# Reading the RseP PDZ Surface Through a Nanobody

The target is the PDZ domain of RseP, the regulator of sigma-E protease from Escherichia coli.

Target domain, numbered sequentially from its first residue: VRPVVGEIAANSIAAEAQIAPGTELKAVDGIETPDWDAVRLQLVDKIGDESTTITVAPFGSDQRRDVKLDLRHWAFEPDKEDPVSSLGIRPRGP

Starting nanobody, numbered the same way rather than by an antibody scheme: QVQLQESGGGVVGPGGSLRLACAFSGRNFEYYTMAWFRQTPGEERDFVAAISNEGGDTSYGDFVEGRFTITRDNAKNTVNLQMNFLKPEDTADYYCAAKVSYQESPDYQYWGQGTQVTVSS

Modelled complex:
């Protein structure tokens, strides 16, 4: 399932980066993300970093753009929280 | 970024013991579920053991029958498999694997190159 955003939580890291519903996540720091598990894998690698760059394709567009996420206050508990939801992103359902 | 390197394989007689180690190179080891699998030529990989990212939950394949113990040390970025009472049917390549706990797929994402265990009669 392609990693398309369904909803964005207000005042979240994703909201601050201006990621919108309908956006597809194409890469994290240049590493291609063909599904949400690939997104999760790359996000775990960024724990402890101040920022990461996500390549996106907005809904209705073939153009890729890079957005920068500010991770300085990003935290979630292992085994208890989805790294994707901790950024304020709810995946679009099938 | 994540690399896994197994060690500790070798040749032992039936009833013997071996201790396998897996070194995790990379960041945020405590965010990964770790596992051991094994494979004989021409067969699919068999699940051996898994351990949660905090070490509180373990699981084992049925064939283990209480003979193997998986442990991890998050300070040292290592996973171990203590194998006791080895049988000829335990002969296989043993692989360390890692995955993030919150995945939709059950598949492991990172794999080591394997270490051979041979139990010869």
């Amino acid at each position: 399932v392609r990693p398309v955003v369904g909803e964005i939580a207000a005042n979240s890291i994703a909201a601050e980066a201006q990621i919108a519903p309908g956006t597809e996540l194409k890469a994290v720091d240049g590493i291609e993300t063909p599904d949400w598990d690939a997104v999760r894998l790359q996000l775990v690698d960024k724990i402890g970093d101040e920022s990461t760059t996500i390549t996106v394709a907005p809904f209705g567009s073939d153009q890729r753009r890079d957005v920068k996420l500010d991770l300085r206050h990003w935290a979630f508990e292992p085994d208890k929280e989805d790294p994707v939801s901790s950024l304020g992103i709810r995946p679009r359902g099938p | 970024q994540v690399q896994l390197q197994e060690s500790g394989g070798g040749v032992v007689g039936p009833g013997g013991s071996l201790r396998l180690a897996c070194a995790f190179s990379g960041r945020n080891f405590e965010y990964y579920t770790m596992a051991w699998f094994r494979q004989t030529p021409g067969e699919e990989r068999d699940f051996v053991a898994a351990i949660s990212n905090e070490g509180g939950d373990t699981s084992y394949g049925d064939f283990v029958e209480g003979r193997f113990t998986i442990t991890r040390d998050n300070a040292k970025n290592t996973v171990n498999l203590q194998m006791n009472f080895l049988k000829p049917e335990d002969t296989a390549d043993y692989y360390c694997a890692a995955k993030v706990s919150y995945q939709e797929s059950p598949d492991y994402q990172y794999w080591g190159q394997g270490t051979q265990v041979t139990v010869s009669s």

Structures and outcomes alike are computed here, not measured, so experiments could tell a different story about binding.

## CDR3 beside Asp37

The first round places alanine in place of Gln103, in the nanobody's CDR3. The glutamine side chain rests against the target's Asp37. For the alanine variant, binding to the target probably persists unchanged, and the template stays as it is. Ala103 only grazes the target's Asp37 and Arg40, and the binder's Asn53 no longer packs against Asp79. The likely reading is that the longer polar side chain contributes little here.

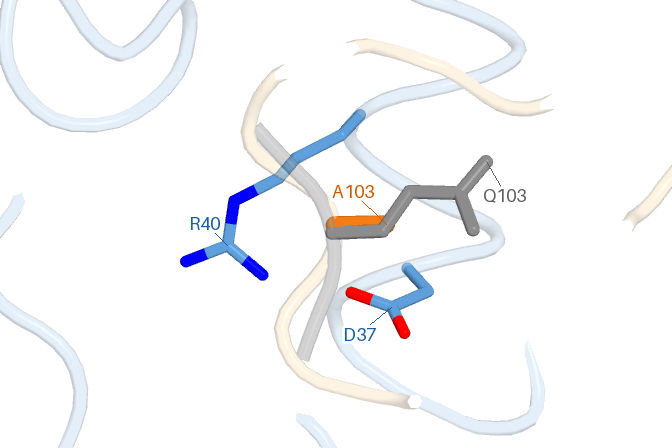
Alanine in place of Gln103 (old side chain gray, new one orange), with the target's Asp37 and Arg40 in blue. These views use one predicted model apiece and draw its polar contacts as dashes; the description keeps to bonds found in a majority of the models.

## Around Val44, Pro78 and Asp79

The second round makes three changes: isoleucine in place of Tyr31 (CDR1), lysine in place of Asn53 (CDR2) and asparagine in place of Tyr102 (CDR3). Tyr31 lies over the target's Val44, Ile47, Phe76 and Pro78. Asn53 hydrogen-bonds to Asp79, and Tyr102 covers the stretch from Asp79 to Asp82, with hydrogen bonds to its backbone. Under these three changes, the predicted affinity of this binder moves sharply downward, so the template is kept. The model finds no dependable placement for the variant, leaving no new contacts to read. Losing two aromatic rings may matter, but the three effects cannot be separated.

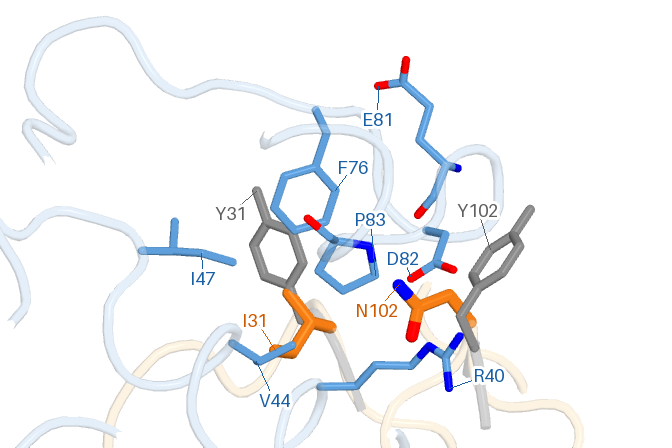
Isoleucine in place of Tyr31 and asparagine in place of Tyr102, laid onto the earlier pose, with target residues Arg40, Val44, Ile47, Phe76, Glu81, Asp82 and Pro83.

Next comes isoleucine in place of Glu30, in CDR1, where the glutamate makes only marginal contact with the target's Pro78. Isoleucine in place of Glu30: by prediction, a far worse binder. The template does not change. Again the complex has no trustworthy pose, and so slight a contact does not explain so large a drop.

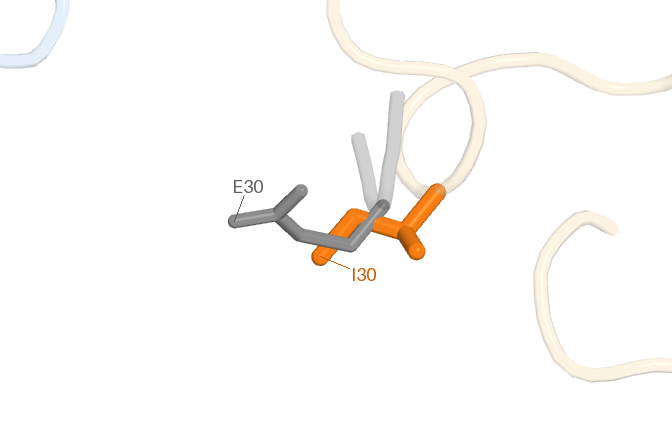
Isoleucine in place of Glu30, with no target residue close enough to be drawn.

The fourth round puts phenylalanine in place of Val100, a CDR3 residue that sits on the target's Leu41 and Val44. For the phenylalanine variant, binding to the target probably deteriorates greatly, and the template holds. The modelled interface is no longer well defined. Both side chains are hydrophobic, so size is the likelier problem: the aromatic ring may be too bulky for this spot.

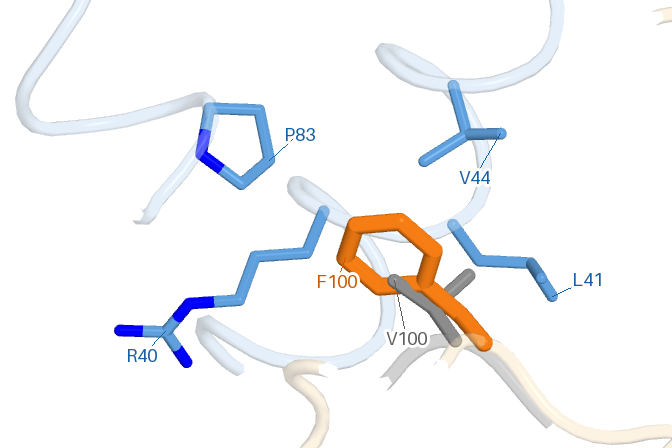
Phenylalanine in place of Val100, with target residues Arg40, Leu41, Val44 and Pro83.

In the fifth round, histidine stands in place of Asn53. The asparagine, in CDR2, packs against the target's Asp79 and hydrogen-bonds to it. Under histidine, the predicted affinity of this binder does not move, and the template remains. His53 keeps both interactions with Asp79 and also reaches Pro78. That both side chains can hydrogen-bond to the aspartate probably explains why they are interchangeable.

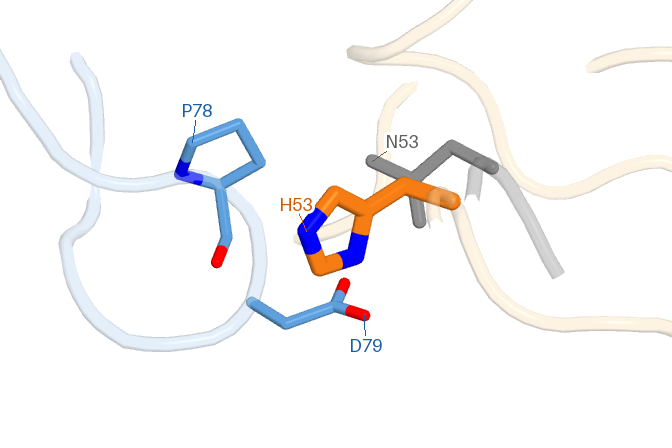
Histidine in place of Asn53, with target residues Pro78 and Asp79.

The sixth round combines lysine in place of Asn53, lysine in place of Tyr102 and isoleucine in place of Glu104. The first two original residues contact the target's Asp79, and Tyr102 extends on to Asp82. Glu104, in CDR3, forms a salt bridge with Arg40, while its backbone hydrogen-bonds to Asp37. The three together: a far worse binder, as modelled, and the template stands. No reliable arrangement emerges. Isoleucine cannot form the salt bridge to Arg40, which may be part of the cost, though the lysines could share the blame.

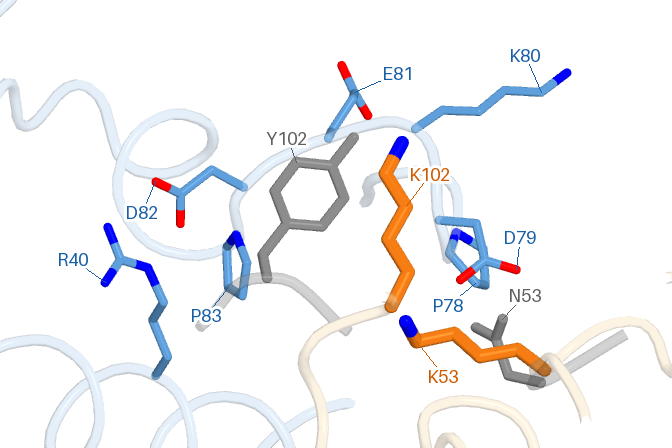
Lysine in place of Asn53 and of Tyr102, laid onto the earlier pose, with target residues Arg40, Pro78, Asp79, Lys80, Glu81, Asp82 and Pro83.

The seventh round brings phenylalanine in place of Arg27, aspartate in place of Asn53 and arginine in place of Tyr102. Arg27, in CDR1, bridges to the target's Asp49 and hydrogen-bonds to the backbone of Asp45 and Ile47; the other two residues hold the Asp79 side as before. For this triple variant, binding to the target probably deteriorates greatly, and the template is retained. The predicted pose is lost. Phe27 cannot replace the arginine's charge, and Asp53 would bring a negative charge towards Asp79; either could contribute, but neither is isolated.

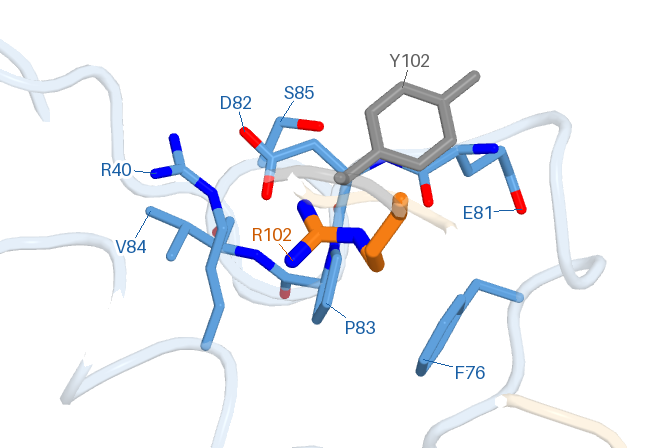
Arginine in place of Tyr102, laid onto the earlier pose, with target residues Arg40, Phe76, Glu81, Asp82, Pro83, Val84 and Ser85.

## The far end of CDR3, from Leu41 to Asp35

The eighth round sets histidine in place of Gln109, near the end of CDR3, where the glutamine leans on the target's Leu41. Under histidine, the predicted affinity of this binder moves upward, and His109 enters the template. The contact with Leu41 is the same as before, so the contacts alone do not explain the gain. An aromatic ring may simply suit a leucine better than a flexible amide does.

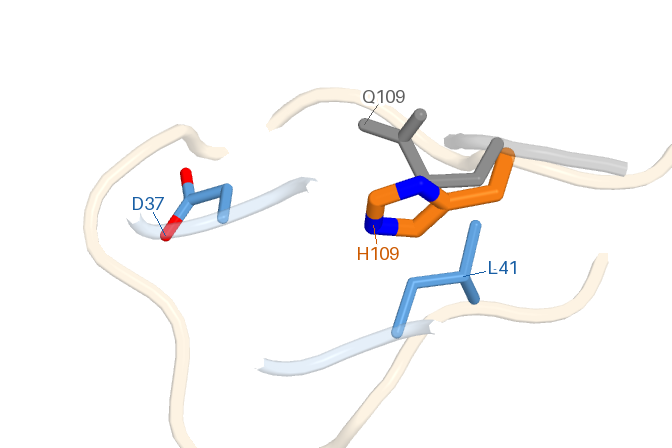
Histidine in place of Gln109, with target residues Asp37 and Leu41.

The ninth round places arginine in place of Ser105. The serine touches the target through its backbone, which hydrogen-bonds to Asp37. Arginine in place of Ser105: no change in predicted binding, and the template keeps its serine. The backbone bond survives, and the new side chain forms a salt bridge with the target's Asp35. Perhaps the cost of ordering a long, exposed side chain offsets that attraction.

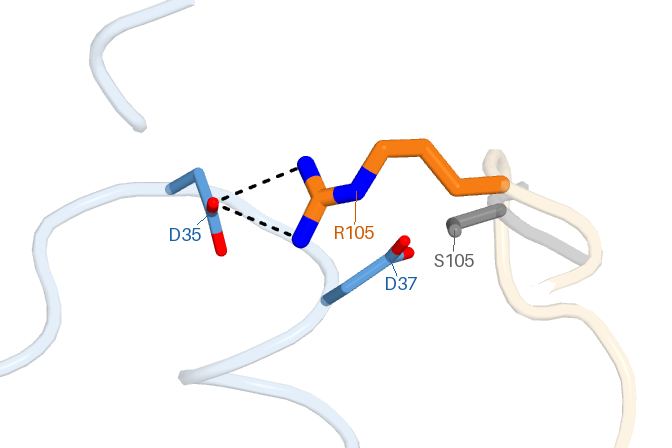
Arginine in place of Ser105, with target residues Asp35 and Asp37.

## CDR1 over Val44 and Ile47

The tenth round tries phenylalanine in place of Tyr31, removing only the hydroxyl from the ring that covers the target's Val44, Ile47, Phe76 and Pro78. For the phenylalanine variant, binding to the target probably deteriorates, so the tyrosine stays in the template. Phe31 still covers Val44, Ile47 and Pro78 but loses Phe76, and Asn53 no longer packs against Asp79. The reduced contact may account for the drop.

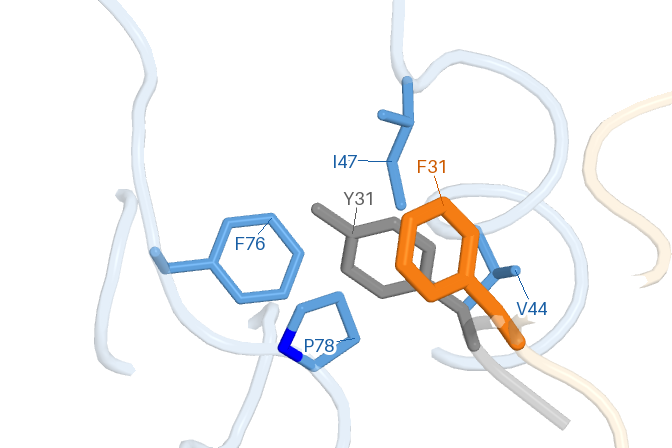
Phenylalanine in place of Tyr31, with target residues Val44, Ile47, Phe76 and Pro78.

The eleventh round returns to Glu30, now with lysine in its place; the glutamate still only brushes the target's Pro78. Under lysine, the predicted affinity of this binder moves sharply downward, and the glutamate remains. There is no settled pose to inspect. Neutral isoleucine and positive lysine fare alike here, so position 30 seems to depend on something the contacts do not show.

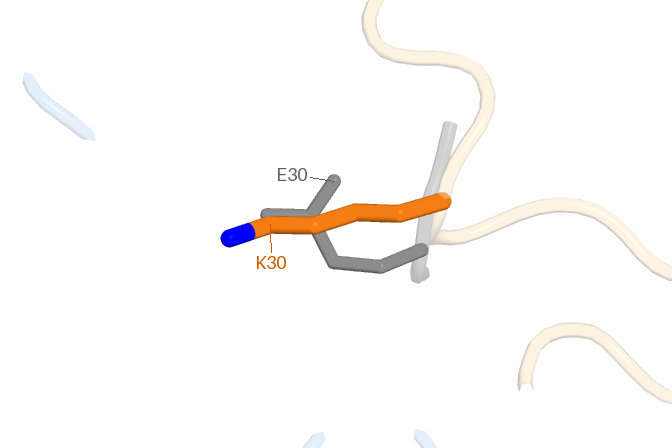
Lysine in place of Glu30, with no target residue close enough to be drawn.

## The centre of CDR3

The twelfth round makes three neighbouring changes: isoleucine in place of Val100, isoleucine in place of Ser101 and alanine in place of Gln103. Val100 sits on the target's Leu41 and Val44, Ser101 hardly meets Asp79, and Gln103 rests on Asp37. The three together: a better binder, by prediction, and all three join the template. Ile100 keeps its partners and adds Arg40, while Ile101 and Ala103 make only glancing contact. Tyr102 now packs on Val44, and Gln1 hydrogen-bonds to Gln42. A slightly larger aliphatic side chain at 100 may help, but the gain belongs to the set.

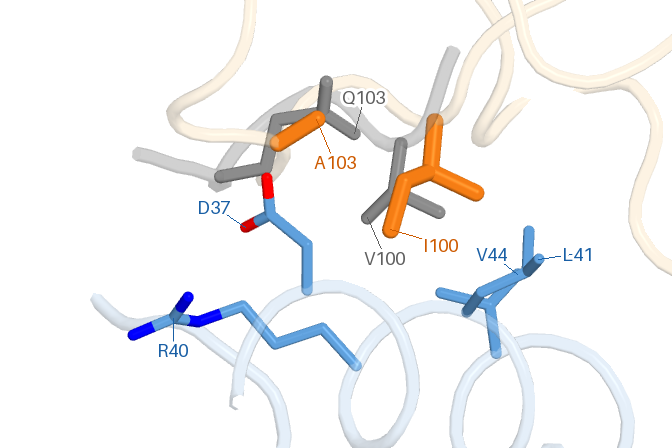
Isoleucine in place of Val100 and alanine in place of Gln103, with target residues Asp37, Arg40, Leu41 and Val44.

The thirteenth round puts phenylalanine in place of Tyr102, which in the current template packs against the target's Val44, Asp82 and Pro83. For the phenylalanine variant, binding to the target probably improves, and Phe102 becomes part of the template. The ring keeps those three neighbours and gains Phe76 and Pro78. Without its hydroxyl, it is probably better matched to this largely hydrophobic patch.

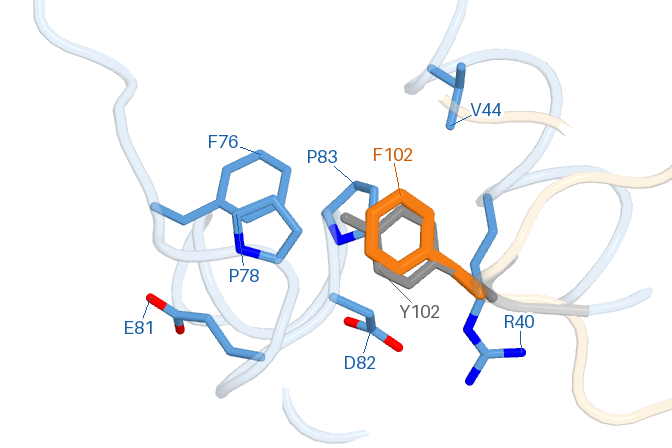
Phenylalanine in place of Tyr102, with target residues Arg40, Val44, Phe76, Pro78, Glu81, Asp82 and Pro83.

The fourteenth round sets phenylalanine in place of Ile101, whose side chain only skims the target's Pro78. Under phenylalanine, the predicted affinity of this binder moves sharply downward, and Ile101 is kept. Phe101 packs against the target's Asp79, while its neighbour Phe102 loses Phe76 and Pro78. The bulkier ring seems to gain a charged partner at the expense of better hydrophobic ones.

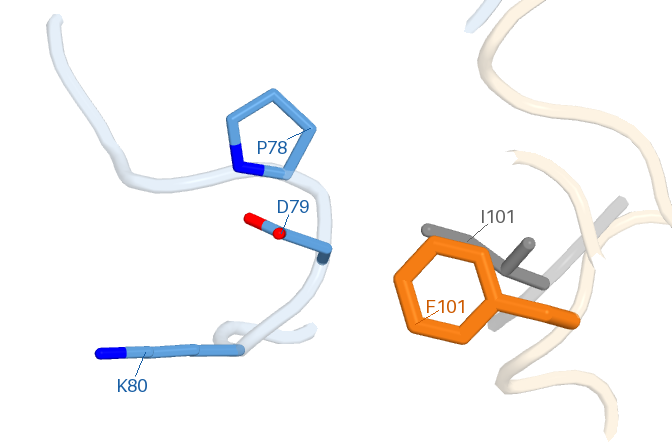
Phenylalanine in place of Ile101, with target residues Pro78, Asp79 and Lys80.

The fifteenth round combines isoleucine in place of Thr33, aspartate in place of Glu54 and tryptophan in place of Phe102. Thr33 and Glu54 have no lasting contact with the target; Phe102 covers Val44, Phe76, Pro78, Asp82 and Pro83. The trio: a worse binder, as predicted, and the template is unchanged. Trp102 keeps every packing partner and even hydrogen-bonds to the backbone of Pro78 and Glu81. The contacts therefore do not explain the loss, and no single change can be blamed.

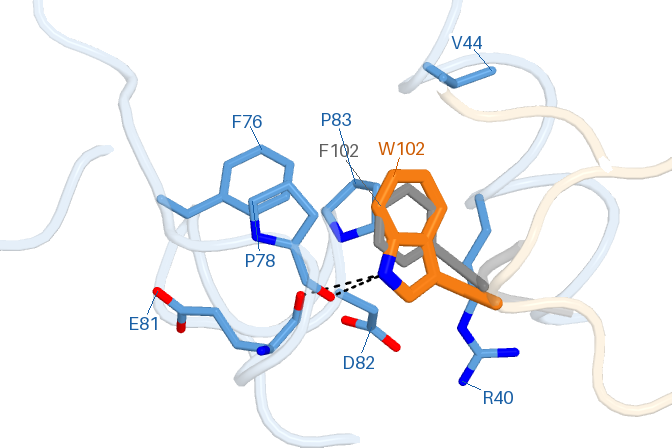
Tryptophan in place of Phe102, with target residues Arg40, Val44, Phe76, Pro78, Glu81, Asp82 and Pro83.

## Where CDR1 and CDR3 meet the target

The sixteenth round makes three changes: aspartate in place of Asn28, glutamate in place of Tyr31 and proline in place of Ile101. Asn28 hydrogen-bonds to the backbone of the target's Val44 and Ile47, Tyr31 packs over Val44, Ile47 and Pro78, and Ile101 merely skims Pro78. For this variant, binding to the target probably deteriorates greatly, and the template persists. No firm pose remains. A charged glutamate is a poor match for the hydrophobic surface under Tyr31, which may be one cause among three.

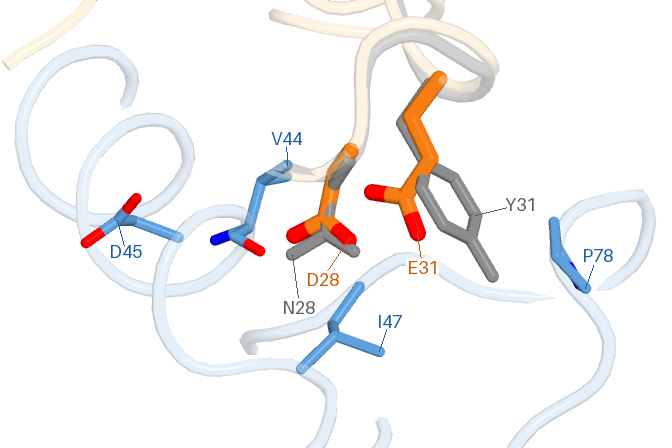
Aspartate in place of Asn28 and glutamate in place of Tyr31, laid onto the earlier pose, with target residues Val44, Asp45, Ile47 and Pro78.

The seventeenth round places tyrosine in place of Asn28, lysine in place of Ala103 and isoleucine in place of Glu104. Asn28 makes the backbone hydrogen bonds just described, Ala103 grazes the target's Asp37, and Glu104 packs on Arg40 and forms a salt bridge with it. Under these changes, the predicted affinity of this binder moves sharply downward, and none is adopted. The model again offers no dependable complex. Loss of the charge pairing with Arg40 is a plausible factor, though not an isolated one.

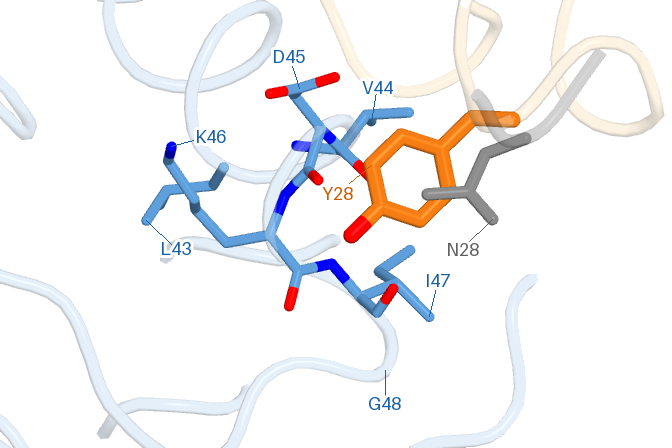
Tyrosine in place of Asn28, laid onto the earlier pose, with target residues Leu43, Val44, Asp45, Lys46, Ile47 and Gly48.

The eighteenth round has phenylalanine in place of Tyr32, glutamine in place of Phe102 and aspartate in place of Glu104. Tyr32 packs on the target's Leu41 and Val44, Phe102 fills the patch from Val44 to Pro83, and Glu104 pairs with Arg40. Together: a far worse binder, by prediction, and the template stays. Gln102 keeps only a hydrogen bond to the backbone of Pro78, Phe32 scarcely meets Val44, and Asp104 holds the salt bridge but no longer packs on Arg40. The loss of hydrophobic cover at 102 is a likely contributor.

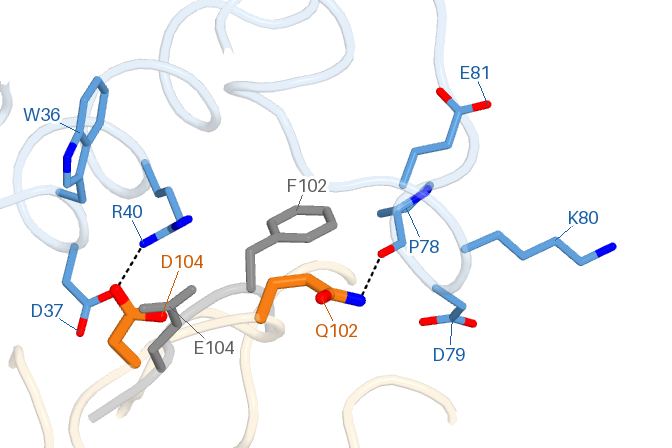
Glutamine in place of Phe102 and aspartate in place of Glu104, with target residues Trp36, Asp37, Arg40, Pro78, Asp79, Lys80 and Glu81.

The nineteenth round combines phenylalanine in place of Tyr31, leucine in place of Ile100 and tyrosine in place of Phe102. Tyr31 covers the target's Val44, Ile47 and Pro78, Ile100 sits on Arg40, Leu41 and Val44, and Phe102 occupies its hydrophobic patch. For this variant, binding to the target probably deteriorates greatly, and the template is not altered. Phe31 gains Phe76 and Leu100 keeps its partners, but Tyr102 loses Phe76 while hydrogen-bonding to the backbone of Pro78. Elsewhere, Asn28 loses its bond to Ile47 and Tyr32 its packing on Val44. These scattered losses fit a weaker interface without singling out a cause.

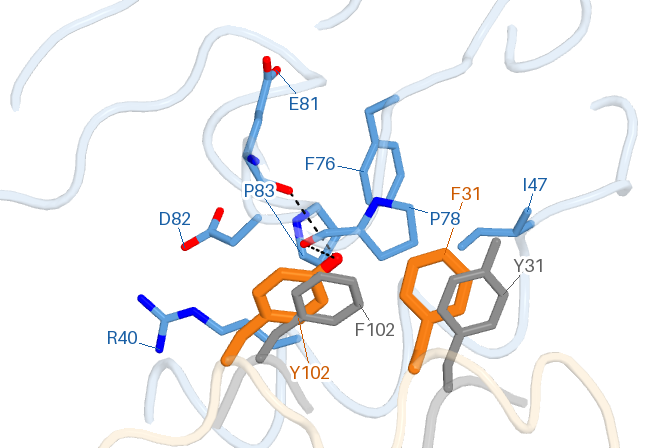
Phenylalanine in place of Tyr31 and tyrosine in place of Phe102, with target residues Arg40, Ile47, Phe76, Pro78, Glu81, Asp82 and Pro83.

The best design overall is the template set in the thirteenth round. It carries Ile100, Ile101, Phe102, Ala103 and His109, and is predicted to bind far better than the starting nanobody.

Best design: QVQLQESGGGVVGPGGSLRLACAFSGRNFEYYTMAWFRQTPGEERDFVAAISNEGGDTSYGDFVEGRFTITRDNAKNTVNLQMNFLKPEDTADYYCAAKIIFAESPDYHYWGQGTQVTVSS

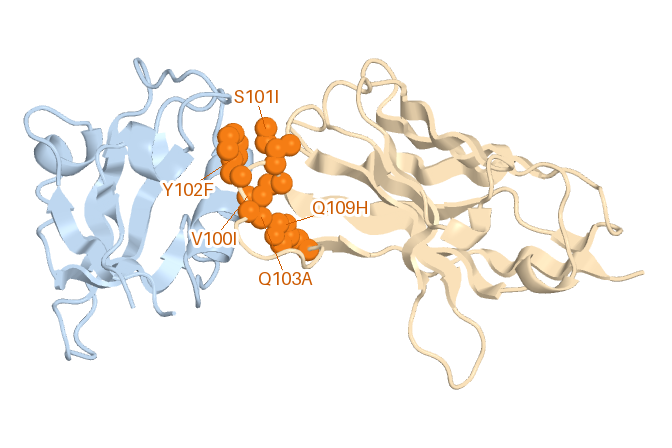
The whole complex, target pale blue and nanobody pale orange, with the side chains that differ from the start as orange spheres.

## What this target wants from a binder

The predictions favor a hydrophobic centre held in place by polar and charged contacts at its edges. At the centre, position 102 wants an aromatic ring over the target's Val44, Phe76, Pro78 and Pro83. Phenylalanine is favored over tyrosine in the direct comparison. Asparagine, lysine, arginine and glutamine all appear in variants that fare far worse, and tryptophan in one that fares worse, though always alongside other changes.

Position 100 suits a compact aliphatic side chain against Leu41 and Val44. Isoleucine arrives in a favorable set, phenylalanine alone is strongly disfavored, and leucine remains unresolved. Next to it, position 101 accepts isoleucine but not the bulk of phenylalanine. In CDR1, Tyr31 is worth keeping whole, since even the loss of its hydroxyl is unfavorable.

Around this centre, Glu104 answers the target's Arg40, Arg27 answers Asp49, and Asn28 holds the backbone of Val44 and Ile47. Every variant that alters one of them does far worse, but never through that change alone, so keeping them is the cautious choice. Glu30 also deserves to stay, for reasons the contacts do not reveal.

Other positions are more forgiving. Histidine at 109 is favored beside Leu41, position 53 tolerates asparagine or histidine near Asp79, and position 103 needs no large side chain. Arginine at 105 shows that an added salt bridge need not bring a predicted gain. What to avoid, above all, is trading the ring at 102 for a polar or charged chain, or crowding positions 100 and 101 with an aromatic one.